# Reshaping a minibinder against an EspG family protein

A tyrosine stands on one strand of the target, and side chains from two helices of the starting binder gather around it. Nearby lie a methionine, a phenylalanine and loops rich in charged residues. The target is an EspG family protein of the ESAT-6 secretion system from Catellatospora, and the binder has 68 residues.

Target sequence: MAQCTAVGNSTVYRIYTSDDLGTVYAKTRRLLDLRSPTCCRSYVSAYIELDTHRDLARYLPLDRAHISADVPAELFDQVAAVLDPHLPATRRMARGRDGSAYLMAGLSNDVIAALSELPQLEATVFTREHELHEDPADLVVAAVGTDPASLSWRVCWHGRHNGAGFELGLNGVEMWHRDPVPGHSLYVHVGPDEEELAQGLARAVRGGILGEAASGW

Starting binder: SELDEELEYLVLEGFGTAIDFISDMDEDEFDEAIKFLNELEDEYIDDEEIAPNVRLIRYHIKKKFNKR

Every structure and every effect on binding described here comes from computation, not from experiment.

The tyrosine is target Y102. It meets F15, A18, I19 and I22 from the binder's first helix and H60 from its third. Each trial edits the parent, meaning the best design so far, and is compared with it.

## Trial 1: H60S

H60S leaves the modelled interface about as good as before. In the third helix, the histidine rests against target Y102, whereas the shorter serine only grazes it. Elsewhere, binder E49 gains a hydrogen bond to target T90 and binder Y59 loses one to target T124. The histidine's packing seems dispensable here, or else the changes offset each other. The parent stays.

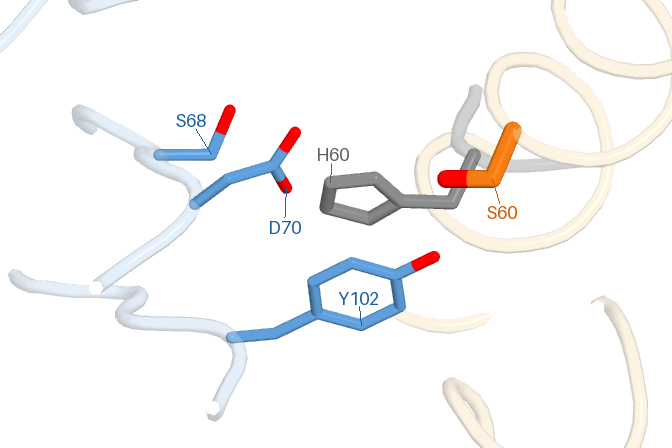
H60S beside target S68, D70 and Y102, with the old side chain gray, the new one orange and target residues blue. The close-ups each come from a single predicted structure, whose polar contacts are dashed; a bond that most other predictions lack is treated as absent in the text.

## Trial 2: N53V/K67R

The N53V/K67R variant ranks better. In the third helix, N53 gives up a hydrogen bond to target R91, and the valine settles against target M104. In the binder's tail, K67 lies against target E174, while the arginine only brushes target W176 and S215.

A nonpolar valine is a natural partner for methionine and may explain the gain, but neither edit is tested alone. Both are carried forward.

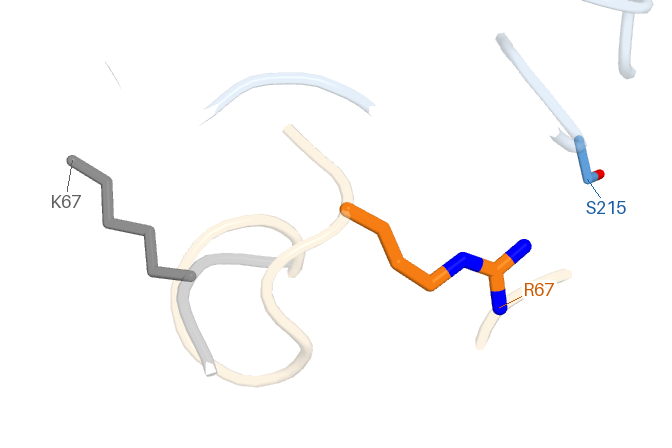
K67R near target S215, with the old binder laid onto the new pose.

## Trial 3: I19V/P52H

I19V/P52H is probably inferior by the score. Valine in the first helix keeps the isoleucine's contacts with target A101 and Y102. Histidine in the third helix keeps the proline's contacts with target H66 and M104, and also reaches target F126. Binder E49 gains a salt bridge to target R91. These contacts do not explain the likely decline, and the parent is kept.

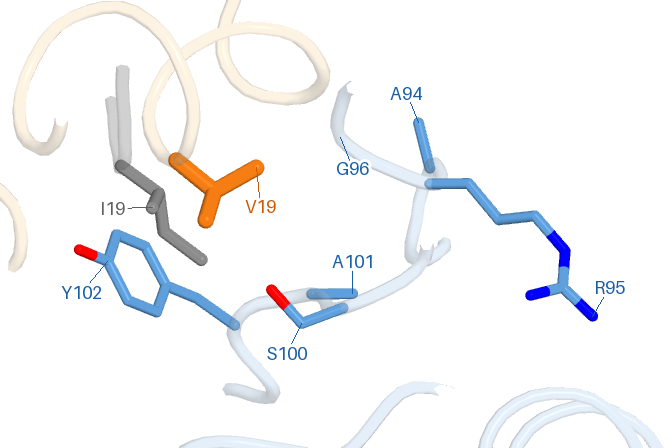
I19V among target A94, G96, S100, A101 and Y102.

## Trial 4: F15R/A18Q

With F15R/A18Q, the modelled interface deteriorates sharply, and the binder can no longer be placed with confidence. In the parent's first helix, F15 leans on target Y102 and A18 lightly touches it. A charged arginine and a bulkier glutamine may both fit poorly around that ring, but there are no reliable new contacts to confirm this. Neither edit is retained.

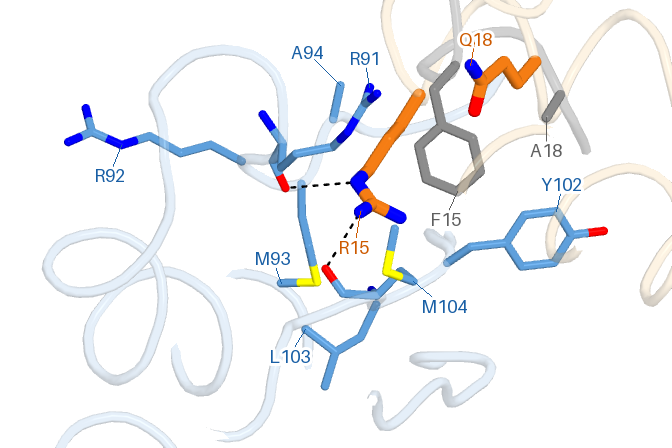
F15R/A18Q with target R91, Y102, L103 and M104.

## Trial 5: Y59R

Y59R is predicted to stabilize the complex. The tyrosine, in the third helix, lies against target Y47 and T124 and forms hydrogen bonds to target E49 and T124. Arginine lets go of T124, stays against Y47 and makes a salt bridge with target E49. Binder R68 also comes to rest on target M175.

Arginine probably suits this spot because its long side chain can lie along an aromatic ring while delivering a positive charge to the neighboring acid. This variant becomes the parent.

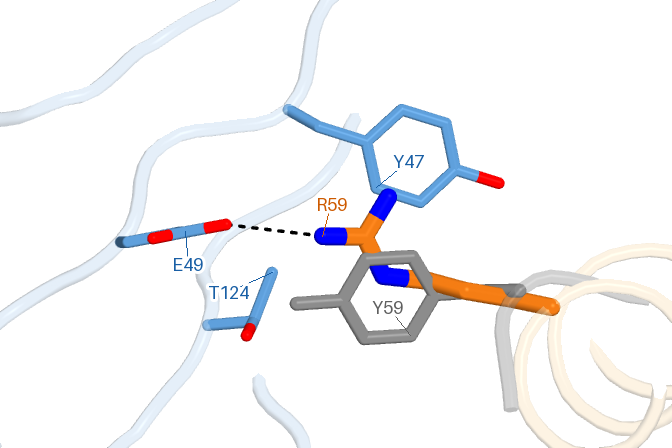
Y59R with target Y47, E49 and T124.

## Trial 6: I19P

I19P ranks far worse. Isoleucine fits against target S100, A101 and Y102; proline keeps Y102 but trades the others for target A94 and G96. Binder A18 loses Y102, binder P52 loses target M104, and the backbone of binder E49 loses its hydrogen bond to target R91.

Proline lacks the amide hydrogen that a helix needs, so a distorted first helix could account for losses this widespread. The edit is dropped.

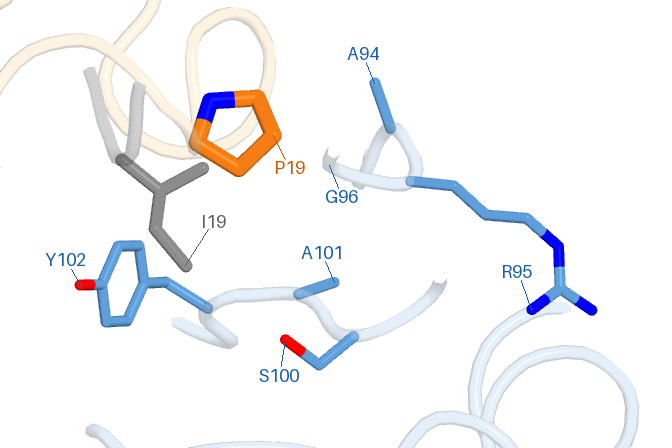
I19P beside target A94, G96, S100, A101 and Y102.

## Trial 7: I45F/P52N

I45F/P52N is predicted to destabilize the complex severely. In the loop before the third helix, I45 only skims target R41 and E129, while phenylalanine presses against both and against target Y43. N52 retains the proline's contacts with target H66, M104 and F126 and adds a hydrogen bond to H66.

Although binder K63 also gains a salt bridge to target D70, hydrogen bonds break between binder E49 and target R91 and between binder R55 and the backbone of target T127. Local gains may come at the expense of how the third helix sits. The parent is unchanged.

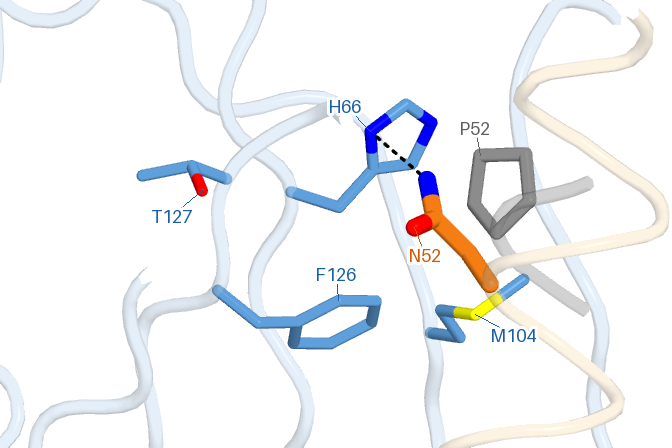
P52N with target H66, M104, F126 and T127.

## Trial 8: I45F

On its own, I45F ranks worse. The ring replaces the isoleucine's slight contacts with firmer ones to target R41, Y43 and H130. Binder E41 moves away from the like charge of target E129 and pairs with target R128, which looks favorable.

However, binder R55 again loses its hydrogen bond to the backbone of target T127, suggesting that the ring shifts its surroundings. The milder decline implies that P52N adds to the damage in trial 7. The parent keeps its isoleucine.

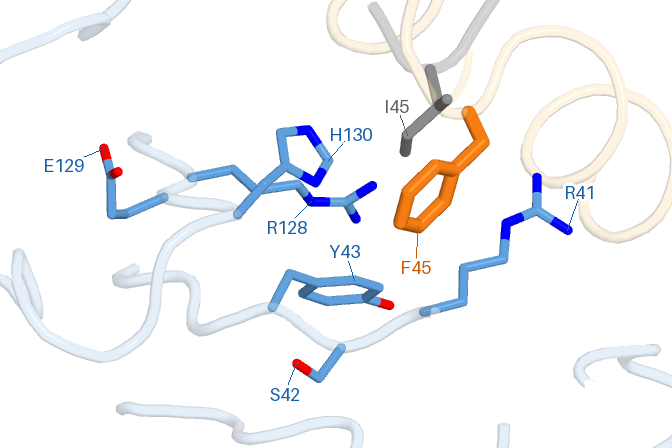
I45F beside target R41, Y43, R128, E129 and H130.

## Trial 9: S23L/I45F

S23L/I45F proves far inferior by the score. At position 23 in the first helix, serine and leucine alike make only glancing contact with target R97. F45 again meets target R41, Y43 and H130, now with backbone hydrogen bonds to target R128 and H130. Binder P52 and R68 slip off target M104 and M175, respectively.

Comparison with trial 8 suggests that leucine carries a cost, though its own contacts do not reveal why. Both edits are discarded.

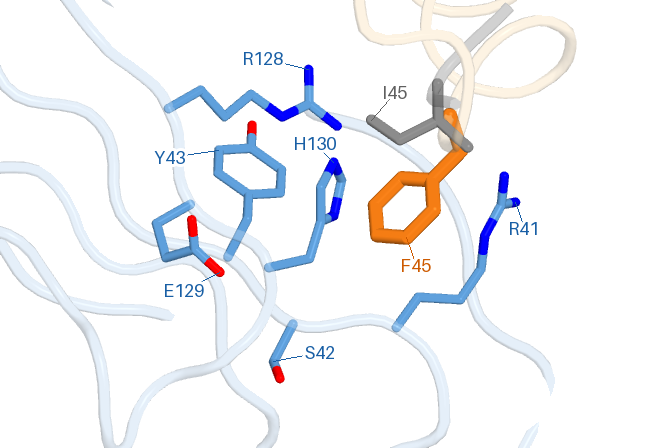
I45F in the S23L/I45F variant, with target R41, Y43, R128 and H130.

## Trial 10: D42E/E49D

The modelled interface deteriorates with D42E/E49D. In the second helix, D42 forms a salt bridge with target R41, whereas the longer glutamate lies against target A6 instead. At binder loop position 49, the backbone hydrogen bond to target R91 survives. Binder R55 loses contact with target R128, and binder R68 with target M175.

Both edits preserve charge, so side-chain length seems to matter, perhaps through the lost salt bridge. The parent stands.

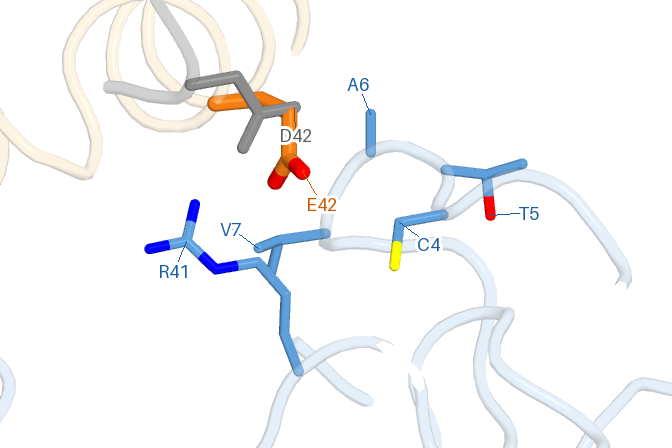
D42E near target T5, A6, V7 and R41.

## Trial 11: F15M/D24I

F15M/D24I ranks far worse and yields no trustworthy model of the complex. In the parent's first helix, F15 sits against target Y102 and M104, and D24 forms a salt bridge with target R97. Methionine lacks the flat ring and isoleucine lacks the charge, so either loss could be responsible. Neither edit goes forward.

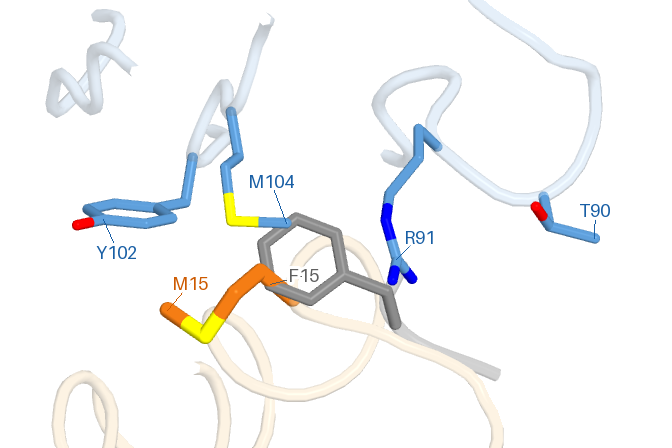
F15M with target T90, R91, Y102 and M104.

## Trial 12: D20I

D20I is predicted to destabilize the complex greatly, leaving the binder's position uncertain. From the first helix, D20 nestles against target G96 and R97, forming both a hydrogen bond to the backbone of R97 and a salt bridge to its side chain. Isoleucine's side chain can make neither. Since this is the only edit, the aspartate appears to be an anchor, and it stays.

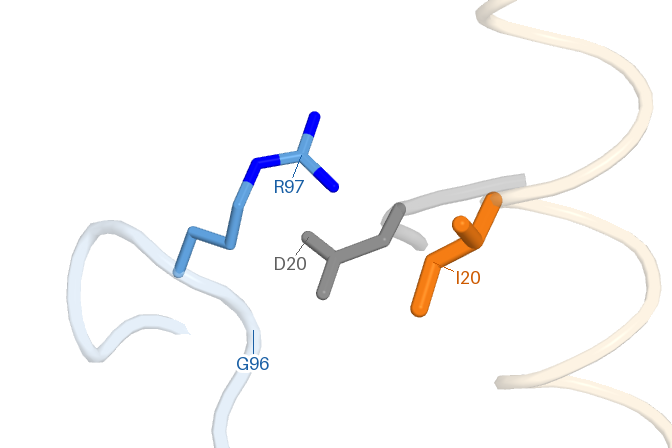
D20I near target G96 and R97, with the variant laid onto the earlier design's pose.

## Trial 13: F15H

F15H is far inferior by the score. Like phenylalanine, histidine touches target M104, but it loses target Y102 and turns to target R91, with which it forms a hydrogen bond. This single edit suggests that a smaller, polar ring cannot replace phenylalanine's nonpolar packing, even with a new bond. The parent retains F15.

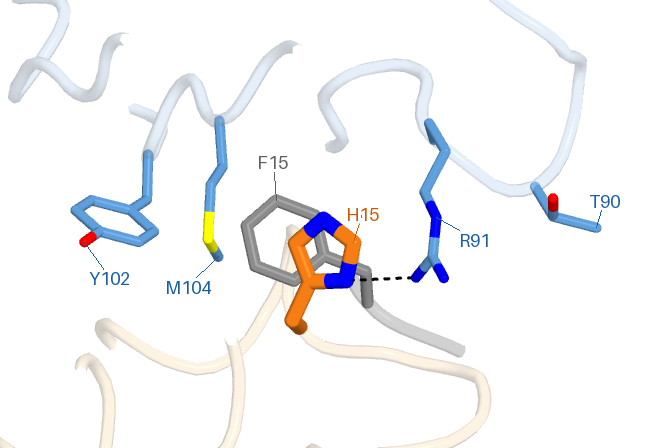
F15H among target T90, R91, Y102 and M104.

## Trial 14: F15L/A18G

Under F15L/A18G, the modelled interface deteriorates markedly. Leucine keeps target M104 and reaches target R91 but leaves Y102, and glycine loses most of the alanine's contact with that same tyrosine. Binder I22 gains contact with Y102 and binder H60 bonds to target D70, while binder R55 and R68 lose packing.

Glycine also tends to loosen helices, so the cause may be shared. Still, the result fits a preference for phenylalanine at position 15. The pair is set aside.

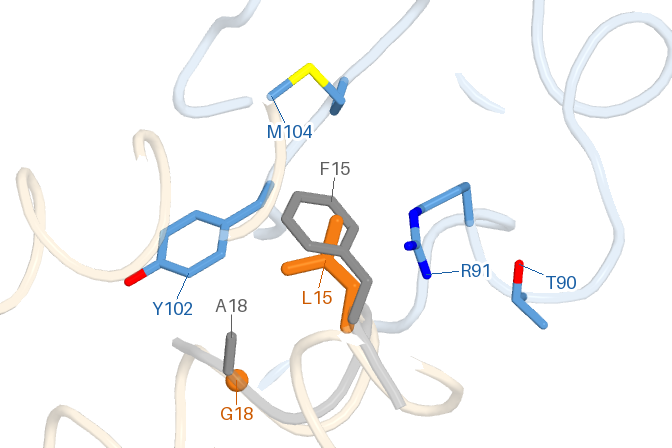
F15L/A18G with target T90, R91, Y102 and M104.

## Trial 15: E48W/V53W

E48W/V53W ranks much worse. In the binder's loop, tryptophan replaces the salt bridge between E48 and target R128 with packing against target R64, H66 and R128. W53 touches target R91 and M104, just as the valine does.

Binder D46 gains a salt bridge to target R41, but the hydrogen bonds from binder E49 to target R91 and from binder R55 to target T127 disappear. The large rings may crowd the interface, and an acid probably suits the arginines better. The parent remains.

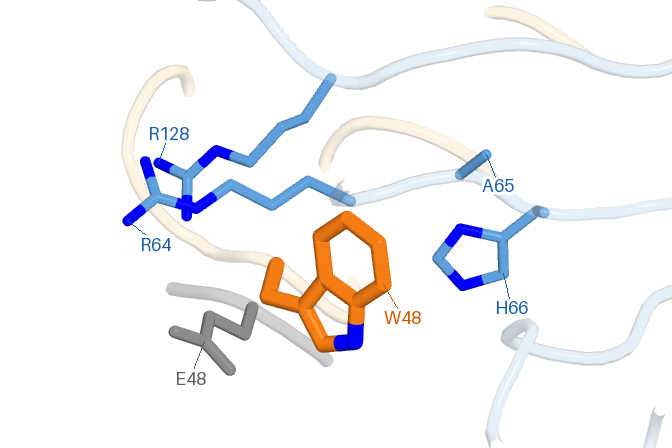
E48W beside target R64, A65, H66 and R128.

## Trial 16: E13Q

E13Q is predicted to destabilize the complex substantially. Both side chains, in the first helix, merely brush target T90. Elsewhere, binder A18 loses target Y102, binder I45 gains target R41, and binder R68 exchanges target M175 for a salt bridge with target E174. The contacts do not explain so large an effect, although the lost negative charge might matter. E13 is kept.

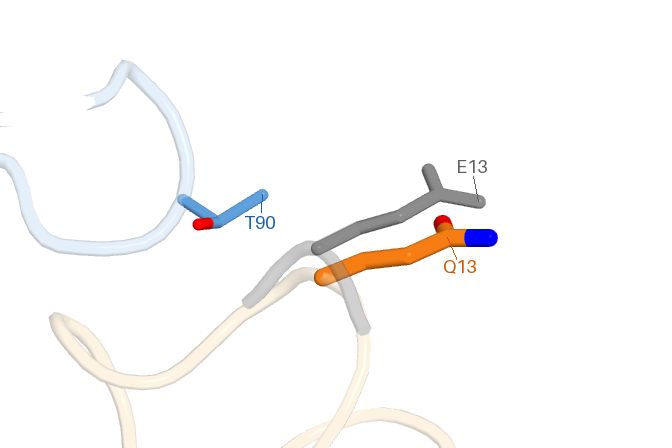
E13Q near target T90.

## Trial 17: A51S/L56F

The modelled interface improves with A51S/L56F, both in the third helix. A51 has no steady target contact, and serine only grazes target R128. L56 touches target S68 and M104, while phenylalanine keeps both and extends to target Y102 and F126.

Binder I22 gains Y102, binder E39 meets target V7, and binder D42 forms a salt bridge with target R154. Binder V53 loses M104, and binder R55 loosens from R128. A ring that better fills this nonpolar patch is the plausible explanation, though the edits are not separated. Both are carried forward.

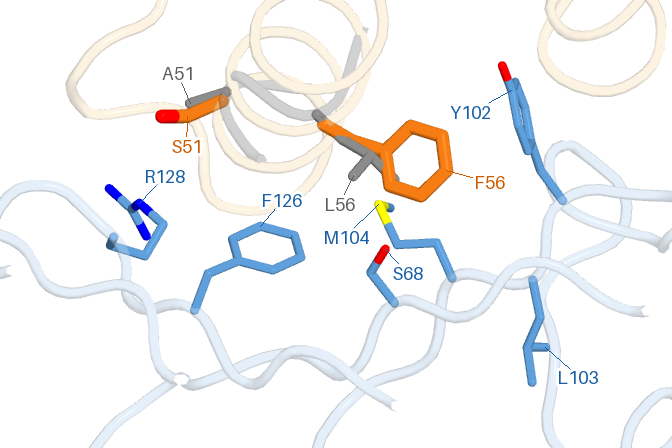
L56F and A51S with target S68, Y102, L103, M104, F126 and R128.

## The best design

The trial 17 variant is the best overall. It carries A51S/N53V/L56F/Y59R/K67R, ranks far better than the starting binder and has a confidently predicted interface.

Final binder: SELDEELEYLVLEGFGTAIDFISDMDEDEFDEAIKFLNELEDEYIDDEEISPVVRFIRRHIKKKFNRR

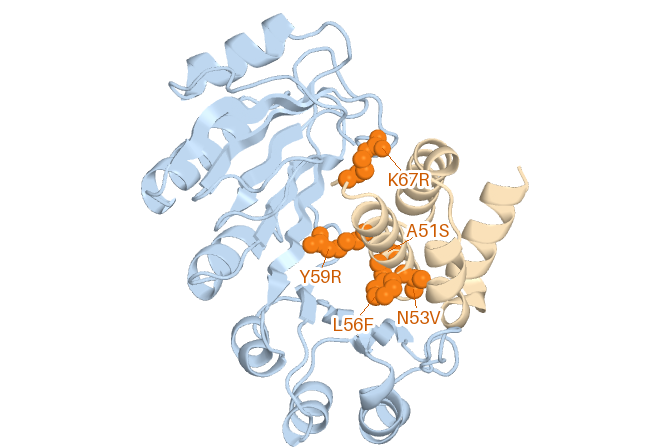
The whole final complex, with the target pale blue, the binder pale orange and side chains that differ from the start as orange spheres.

## What this target wants

The predictions favor nonpolar packing around target Y102, M104 and F126. Binder F15 and F56 supply aromatic rings, supported by A18, I19, I22 and P52, with a compact V53 beside target R91. Every variant replacing F15 ranks far worse, while the support for F56 and V53 comes from paired edits.

Around this core, the models favor matched charges. Binder D20 against target R97 and binder R59 against target Y47 and E49 are each supported by a single edit. In the final model, binder D24 also pairs with target R97, binder D42 with target R154 and binder E48 with target R64 and R128. Binder R55 pairs with target E129 and bonds to the backbone of target T127.

The predictions argue against proline at binder position 19, removing the acid at 13 or 20, and phenylalanine at 45. Less directly, they disfavor replacing P52 or putting tryptophans at 48 and 53 together. Added bulk and new hydrogen bonds often accompany a worse rank here, so the models favor side chains that fill the central patch while preserving the polar contacts around it.